User: The target is the HTH-type quorum sensing-dependent transcriptional regulator VjbR.

Target sequence: MDRDRPSRRLKRTFEEIDIAADVATALHVFQSAYSIDFVTYHLSQTVADIVDAPFVRTTYDDAWVSRYLLRGYVRLDPIVDEGFLRQLPFDWRELEIPERARDFLLDAIQHGVGRNGFSIPIVDRSRRALFSLNSRVPDVEWTAIIEADREEWLELAHLIHKKALGEAQADIDPIPVLSPRELQSLHWAALGNDAKGISVILGLSEHTTRSYLKSARFKLGCLTTTAATARAVQLRLINPYGNTGR

Starting binder: SRRERLLAAIRRLKRRAFRSGGDRPEFREVRSQLDVLEEAARDGEDSKLPIWASAFDLLRQLLERLEARQ

Folding the sequences together gives this model.
Amino acid sequence: MDRDRPSRRLKRTFEEIDIAADVATALHVFQSAYSIDFVTYHLSQTVADIVDAPFVRTTYDDAWVSRYLLRGYVRLDPIVDEGFLRQLPFDWRELEIPERARDFLLDAIQHGVGRNGFSIPIVDRSRRALFSLNSRVPDVEWTAIIEADREEWLELAHLIHKKALGEAQADIDPIPVLSPRELQSLHWAALGNDAKGISVILGLSEHTTRSYLKSARFKLGCLTTTAATARAVQLRLINPYGNTGR
Amino acid sequence: SRRERLLAAIRRLKRRAFRSGGDRPEFREVRSQLDVLEEAARDGEDSKLPIWASAFDLLRQLLERLEARQ
């Protein structure tokens, strides 16, 4: 079978995550599709200079999350500490566990949280996220599951990350509504045209074109046209290369 | 600053928790968790601020689920 073709499970799961209403639902879809005991998505930073909002979604139950927070385990959690430093996916067994974290890990086991896991750091231009799988299965079985499924997990982790960027943005700020002329002006600016070049392309005065670019910057909360084009692409308000290949 | 924004958000969430449920045990517990987080965020390393902010987001979600049960 050609390994370039997605499995039936991957295709179905991708479609279900794509249409899921939110990241929390997407995590449950992933959890069910791959029989993973717990799944967590963690976005630590945003690009927008007016928005710096953390975003975490998890399938851990409320009792464990409450205990984790009450005990201050966020200070001790080596997976989170290492996950925001690493560039490549890692098995949790690769981590050196500091002595101060051992009581946390024992408490997690006592509460039925799995001891095995796999984490996928996502470095997306100006964003950093961590997608983590937690499993109760023993070491040997976990190794086999990782070997079988990790490439599918990587693809779905990026899809979940994309969904999270949209959801995190909606929670903080509505998507700006730009006029057709503002969108056109940004489109051509993103392709490297200055205001004079854009004005020729659109049949407008240079002054009018600069006004559209200024209005677009204001609506997007950006100081420069370059930043505005980047944000508009990030928010999917423009697609400057005309590529409809989703 | 990022630290000051997070501390302000934590304090607002504590006030919201009291407004929503007063001294009911589950709401009091959320406020206690926010106290722990506030101390960590006030005294912790700047490099850990994203971690404290993530814990804040989890607490906000827990509170919202408690509020929805009312």

All structures and outcomes here are a model's predictions, plausible but not measured.

What does the swap A53->V do in the binder's third helix?

Advisor: Its predicted effect is negative. A53 rests against the target's loop residue P54, while the valine variant has no reliable bound position. Valine's branching next to the backbone may suit this helical site poorly. The working design keeps alanine.

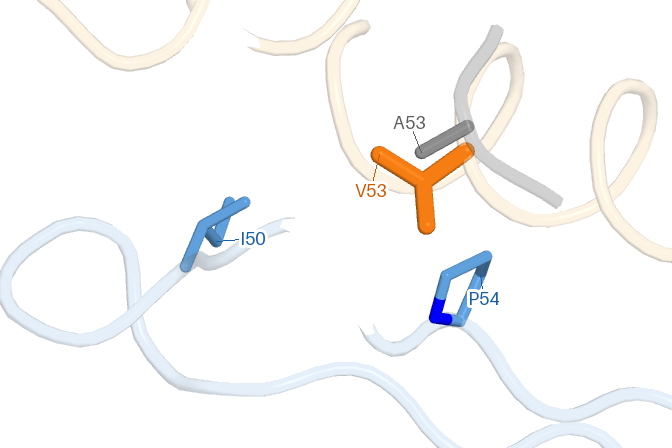
A53->V beside target I50 and P54, with the old side chain gray, the new one orange and target residues blue. Each close-up shows one of several predicted models, with close polar atoms joined by dashes; some don't hold up in repeat predictions, and the text doesn't count them.

User: What about W52->F, next door?

Advisor: That is a large predicted gain, and it enters the working design. Tryptophan lies against target V74 and R75; phenylalanine keeps V74, and binder K48 gains a hydrogen bond to the R75 backbone. The smaller ring may let the helix seat better, although binder L62 loses contact with target V65.

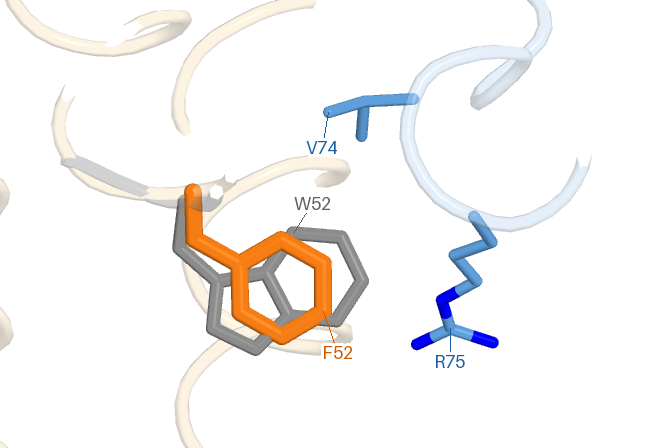
W52->F beside target V74 and R75.

User: And R65->K, further along that helix?

Advisor: It scores above the working design and is kept. Both side chains form a salt bridge with target D62. Elsewhere, binder I51 gains contact with target F84, while binder Q33 and Q61 lose packing against target S66 and R57, respectively. The new hydrophobic contact may outweigh those losses.

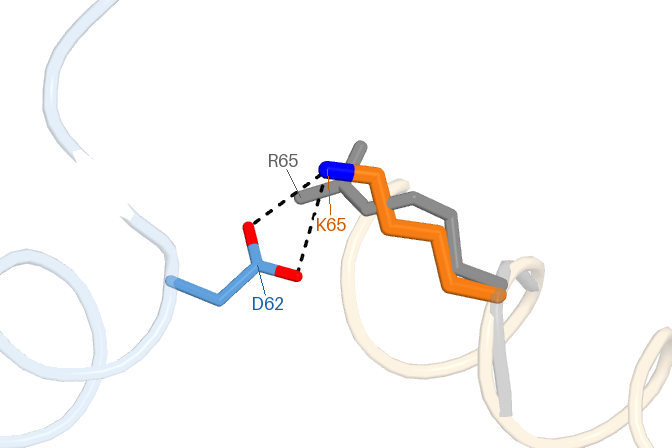
R65->K next to target D62.

User: How does S32->D fare in the second helix?

Advisor: It scores about level, so serine stays. Either residue only grazes target L70, which probably leaves the added charge little to act on.

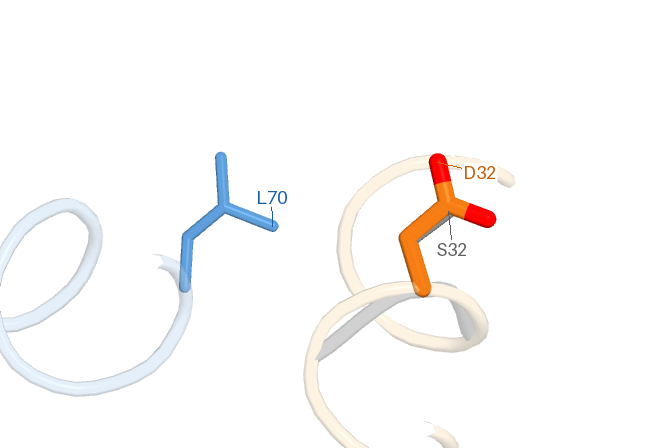
S32->D near target L70.

User: Suppose the next step is F52->W, with K65 now present.

Advisor: That is expected to reduce affinity sharply, so F52 stays. Here both rings touch target V74 and R75. With tryptophan, binder Q33 leaves target L69 and moves its hydrogen bond from the backbone of target S66 to the side chain. Binder A40 loses target R75, though binder I51 gains V74. The bulkier ring seems to disturb how the second helix sits.

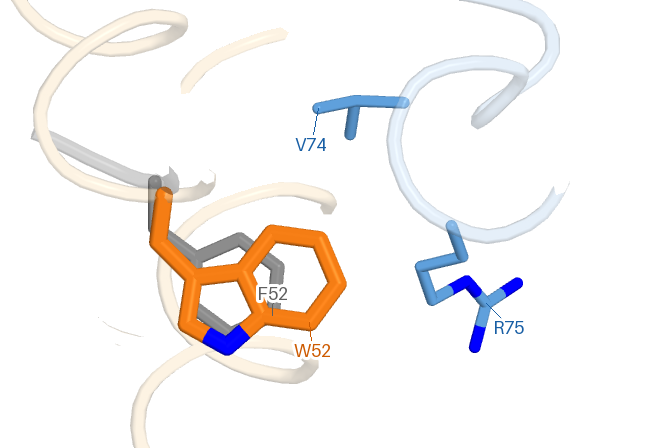
F52->W beside target V74 and R75.

User: What happens with S47->R, early in the third helix?

Advisor: The swap is computed to be favorable and carries forward. Serine has no lasting contact with the target, whereas arginine forms a salt bridge with target D81. Its length and positive charge probably bring that acidic side chain within reach.

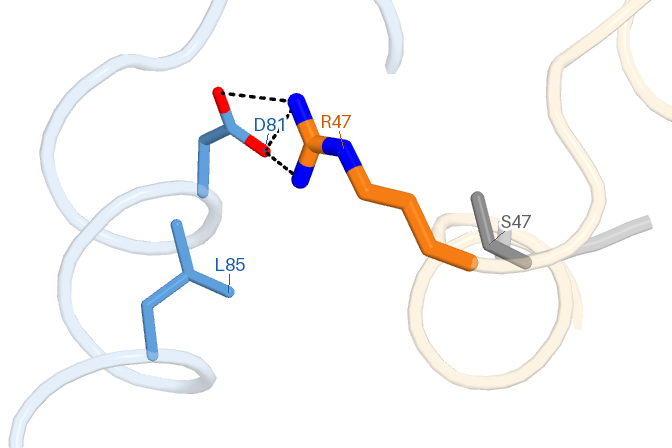
S47->R with target D81 and L85.

User: And Q33->H in the second helix?

Advisor: It scores far below the working design, which keeps Q33. Glutamine hydrogen-bonds to the backbone of target S66 and lies against target L69 and L70; histidine retains only L70. Binder L62 also loses packing with target D62, though binder I51 and L58 gain hydrophobic contacts. The rigid ring probably cannot reproduce the flexible amide's hydrogen-bond geometry.

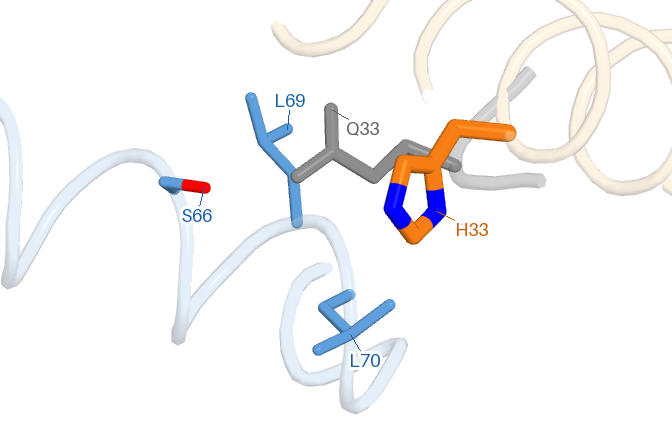
Q33->H among target S66, L69 and L70.

User: What does S54->G do in the third helix?

Advisor: It is expected to enhance affinity and joins the working design. Serine only brushes target H42, L43, P54 and V56, and glycine brushes the same set except L43. No new contact explains the result. Glycine usually costs helix stability, but removing the side chain may ease a close approach to the target's strands.

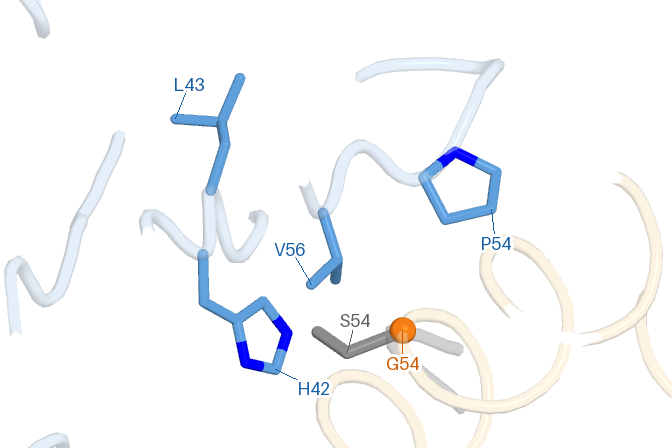
S54->G facing target H42, L43, P54 and V56.

User: How about A40->S in the second helix?

Advisor: The predicted effect is neutral, and alanine remains. Both small side chains sit against target R75, and the added hydroxyl finds no new partner on the target.

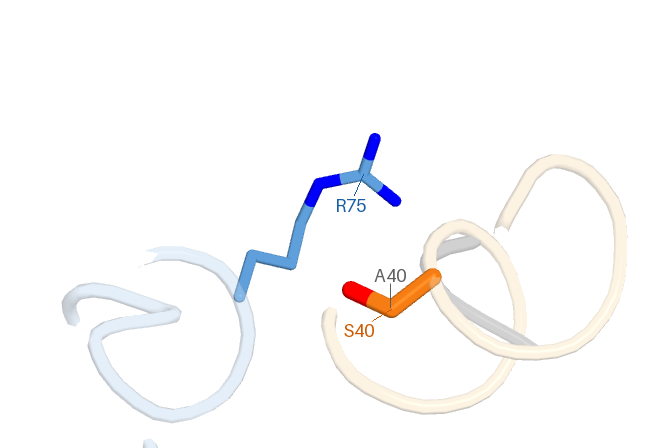
A40->S beside target R75.

User: What comes of L58->K, midway along the third helix?

Advisor: A large predicted loss, so leucine stays. L58 nestles against target V56 and V65, and the lysine variant cannot be placed on the target with confidence. The likely cause is the cost of burying a charge between hydrophobic side chains.

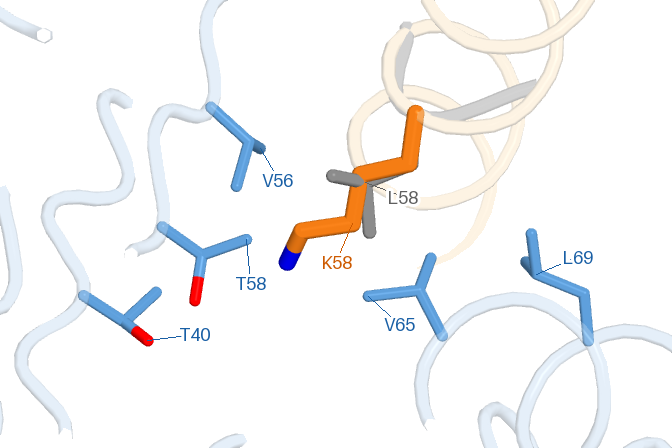
L58->K laid onto the earlier design's pose, with target T40, V56, T58, V65 and L69.

User: And L62->Q, one turn further?

Advisor: This step is computed to be unfavorable and is not kept. Leucine packs against target D62 and V65. Glutamine trades that for a hydrogen bond to target S66, while binder D57 gains contact with target F55. The polar bond, which competes with water, apparently does not repay the lost packing.

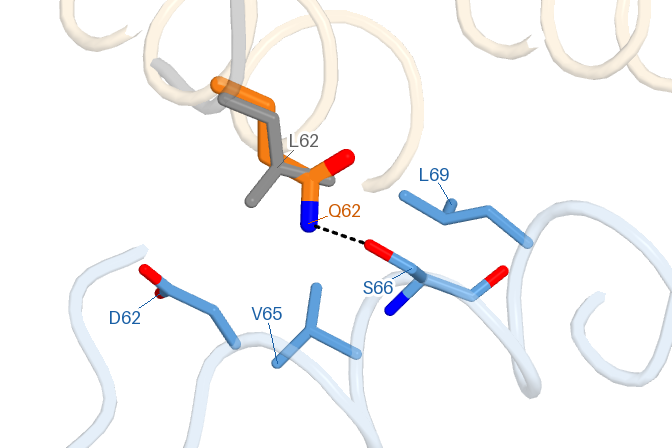
L62->Q with target D62, V65, S66 and L69.

User: What about L59->A in the same helix?

Advisor: The predicted effect is positive, and the working design takes it. Leucine presses against target L69, which alanine hardly reaches, and binder L62 gains contact with target S66. Trimming this side chain may let the neighboring helix surface settle more comfortably.

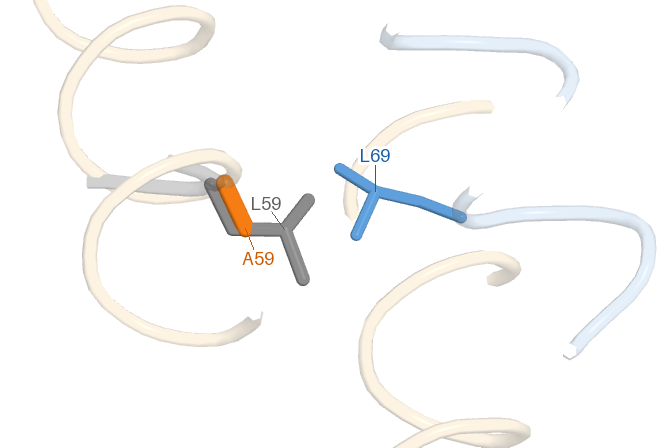
L59->A beside target L69.

User: How does L49->V compare, near that helix's start?

Advisor: It scores about the same, so L49 remains. Neither residue makes steady contact with the target, which may be why the swap matters so little.

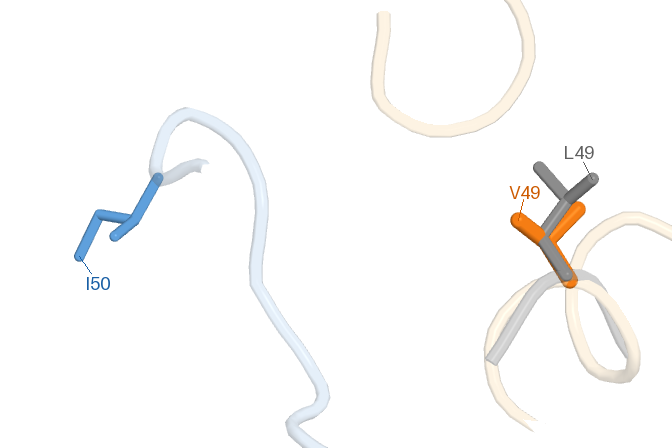
L49->V shown with target I50.

User: And A55->Q, also in the third helix?

Advisor: Predicted affinity is essentially unchanged, and alanine stays. A55 touches target V74. Glutamine reaches target Y68 and L69 as well, and binder K48 gains a salt bridge with target D81. The cost of placing a polar amide against a largely hydrophobic patch may cancel the extra contacts.

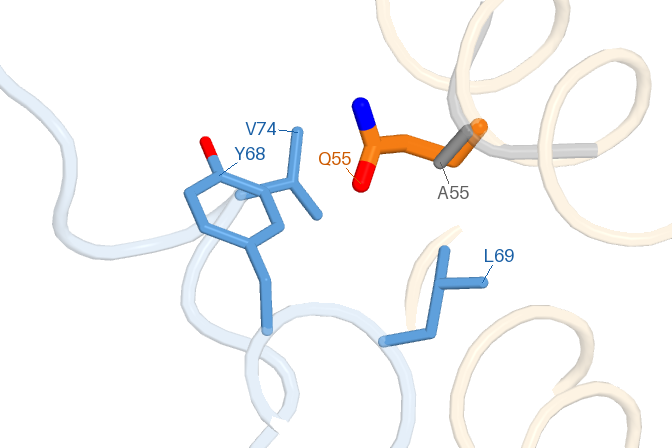
A55->Q among target Y68, L69 and V74.

User: What does A53->L do?

Advisor: It is computed to be neutral, so A53 stays. Leucine keeps the contact with target P54, and the backbone of binder P50 gains a hydrogen bond to target H42. Since a larger residue fits, valine's earlier predicted loss may reflect shape more than size, though the surrounding design has also changed.

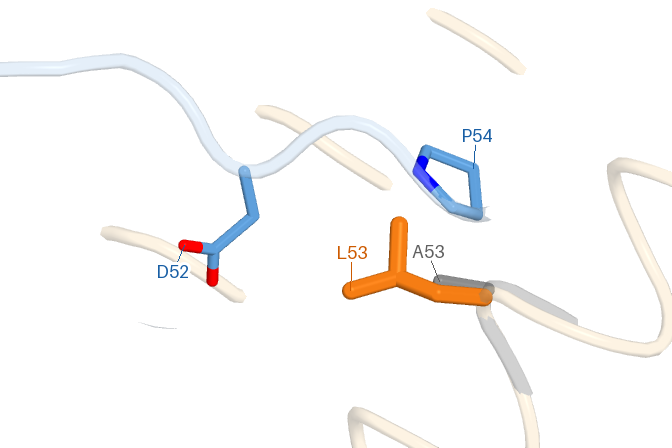
A53->L near target D52 and P54.

User: And E39->V in the second helix?

Advisor: There is no clear predicted gain or loss, and glutamate is retained. E39 lies against target R75 and forms a salt bridge with it, while valine scarcely reaches it. That bridge seems to add little, perhaps because water competes for both charges.

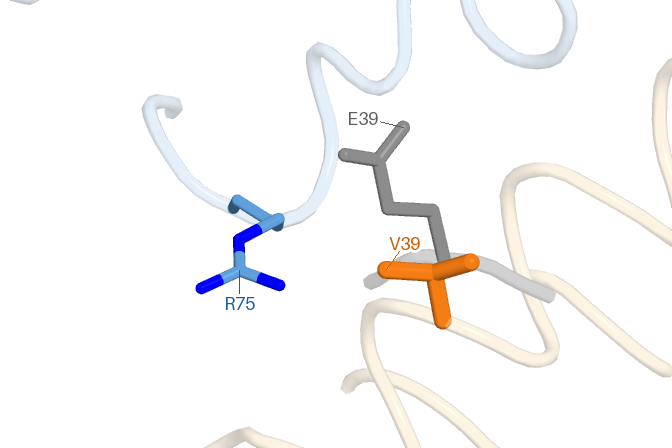
E39->V beside target R75.

User: Which design comes out best overall?

Advisor: The one carrying S47->R/W52->F/S54->G/L59->A/R65->K. It scores far above the start, and its interface is predicted with confidence.

Its sequence is: SRRERLLAAIRRLKRRAFRSGGDRPEFREVRSQLDVLEEAARDGEDRKLPIFAGAFDLARQLLEKLEARQ

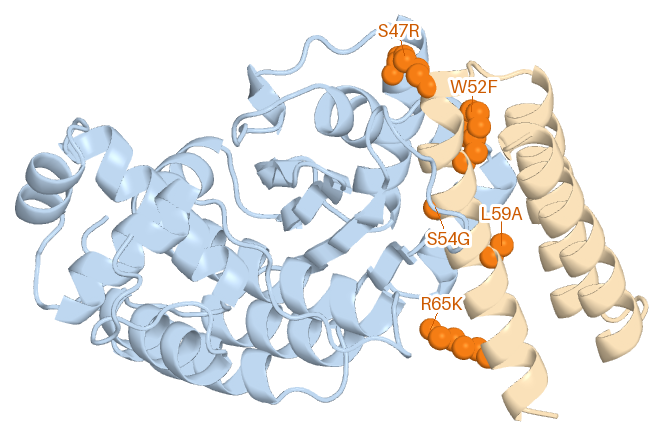
The whole final complex, with the target pale blue, the binder pale orange and the side chains that differ from the start as orange spheres.

User: What does this target want from a binder?

Advisor: The predictions favor a helix laid across the target's hydrophobic surface, supported by a second helix. Binder L58 against target V56 and V65, and binder L62 against target D62, V65 and S66, call for nonpolar side chains. At binder position 52, phenylalanine suits the site by target V74 far better than tryptophan. On the second helix, glutamine is strongly preferred to histidine at 33, beside target L69 and L70.

Small residues are favored at binder positions 54 and 59, and alanine suffices at 53 and 55. Positive charges flank the hydrophobic center, with binder R47 meeting target D81 and binder K65 meeting target D62. In the final model, binder I51 also covers target V80 and F84, binder D57 and Q61 hydrogen-bond to the backbone of target V56, and D57 pairs with target R57, though no swap tests those binder positions.

The predictions argue against lysine at binder position 58, glutamine at 62, tryptophan at 52, histidine at 33 and valine at 53, and are indifferent to the swaps tried at 32, 39, 40 and 49. Overall, they appear to favor a comfortable fit over simply adding contacts.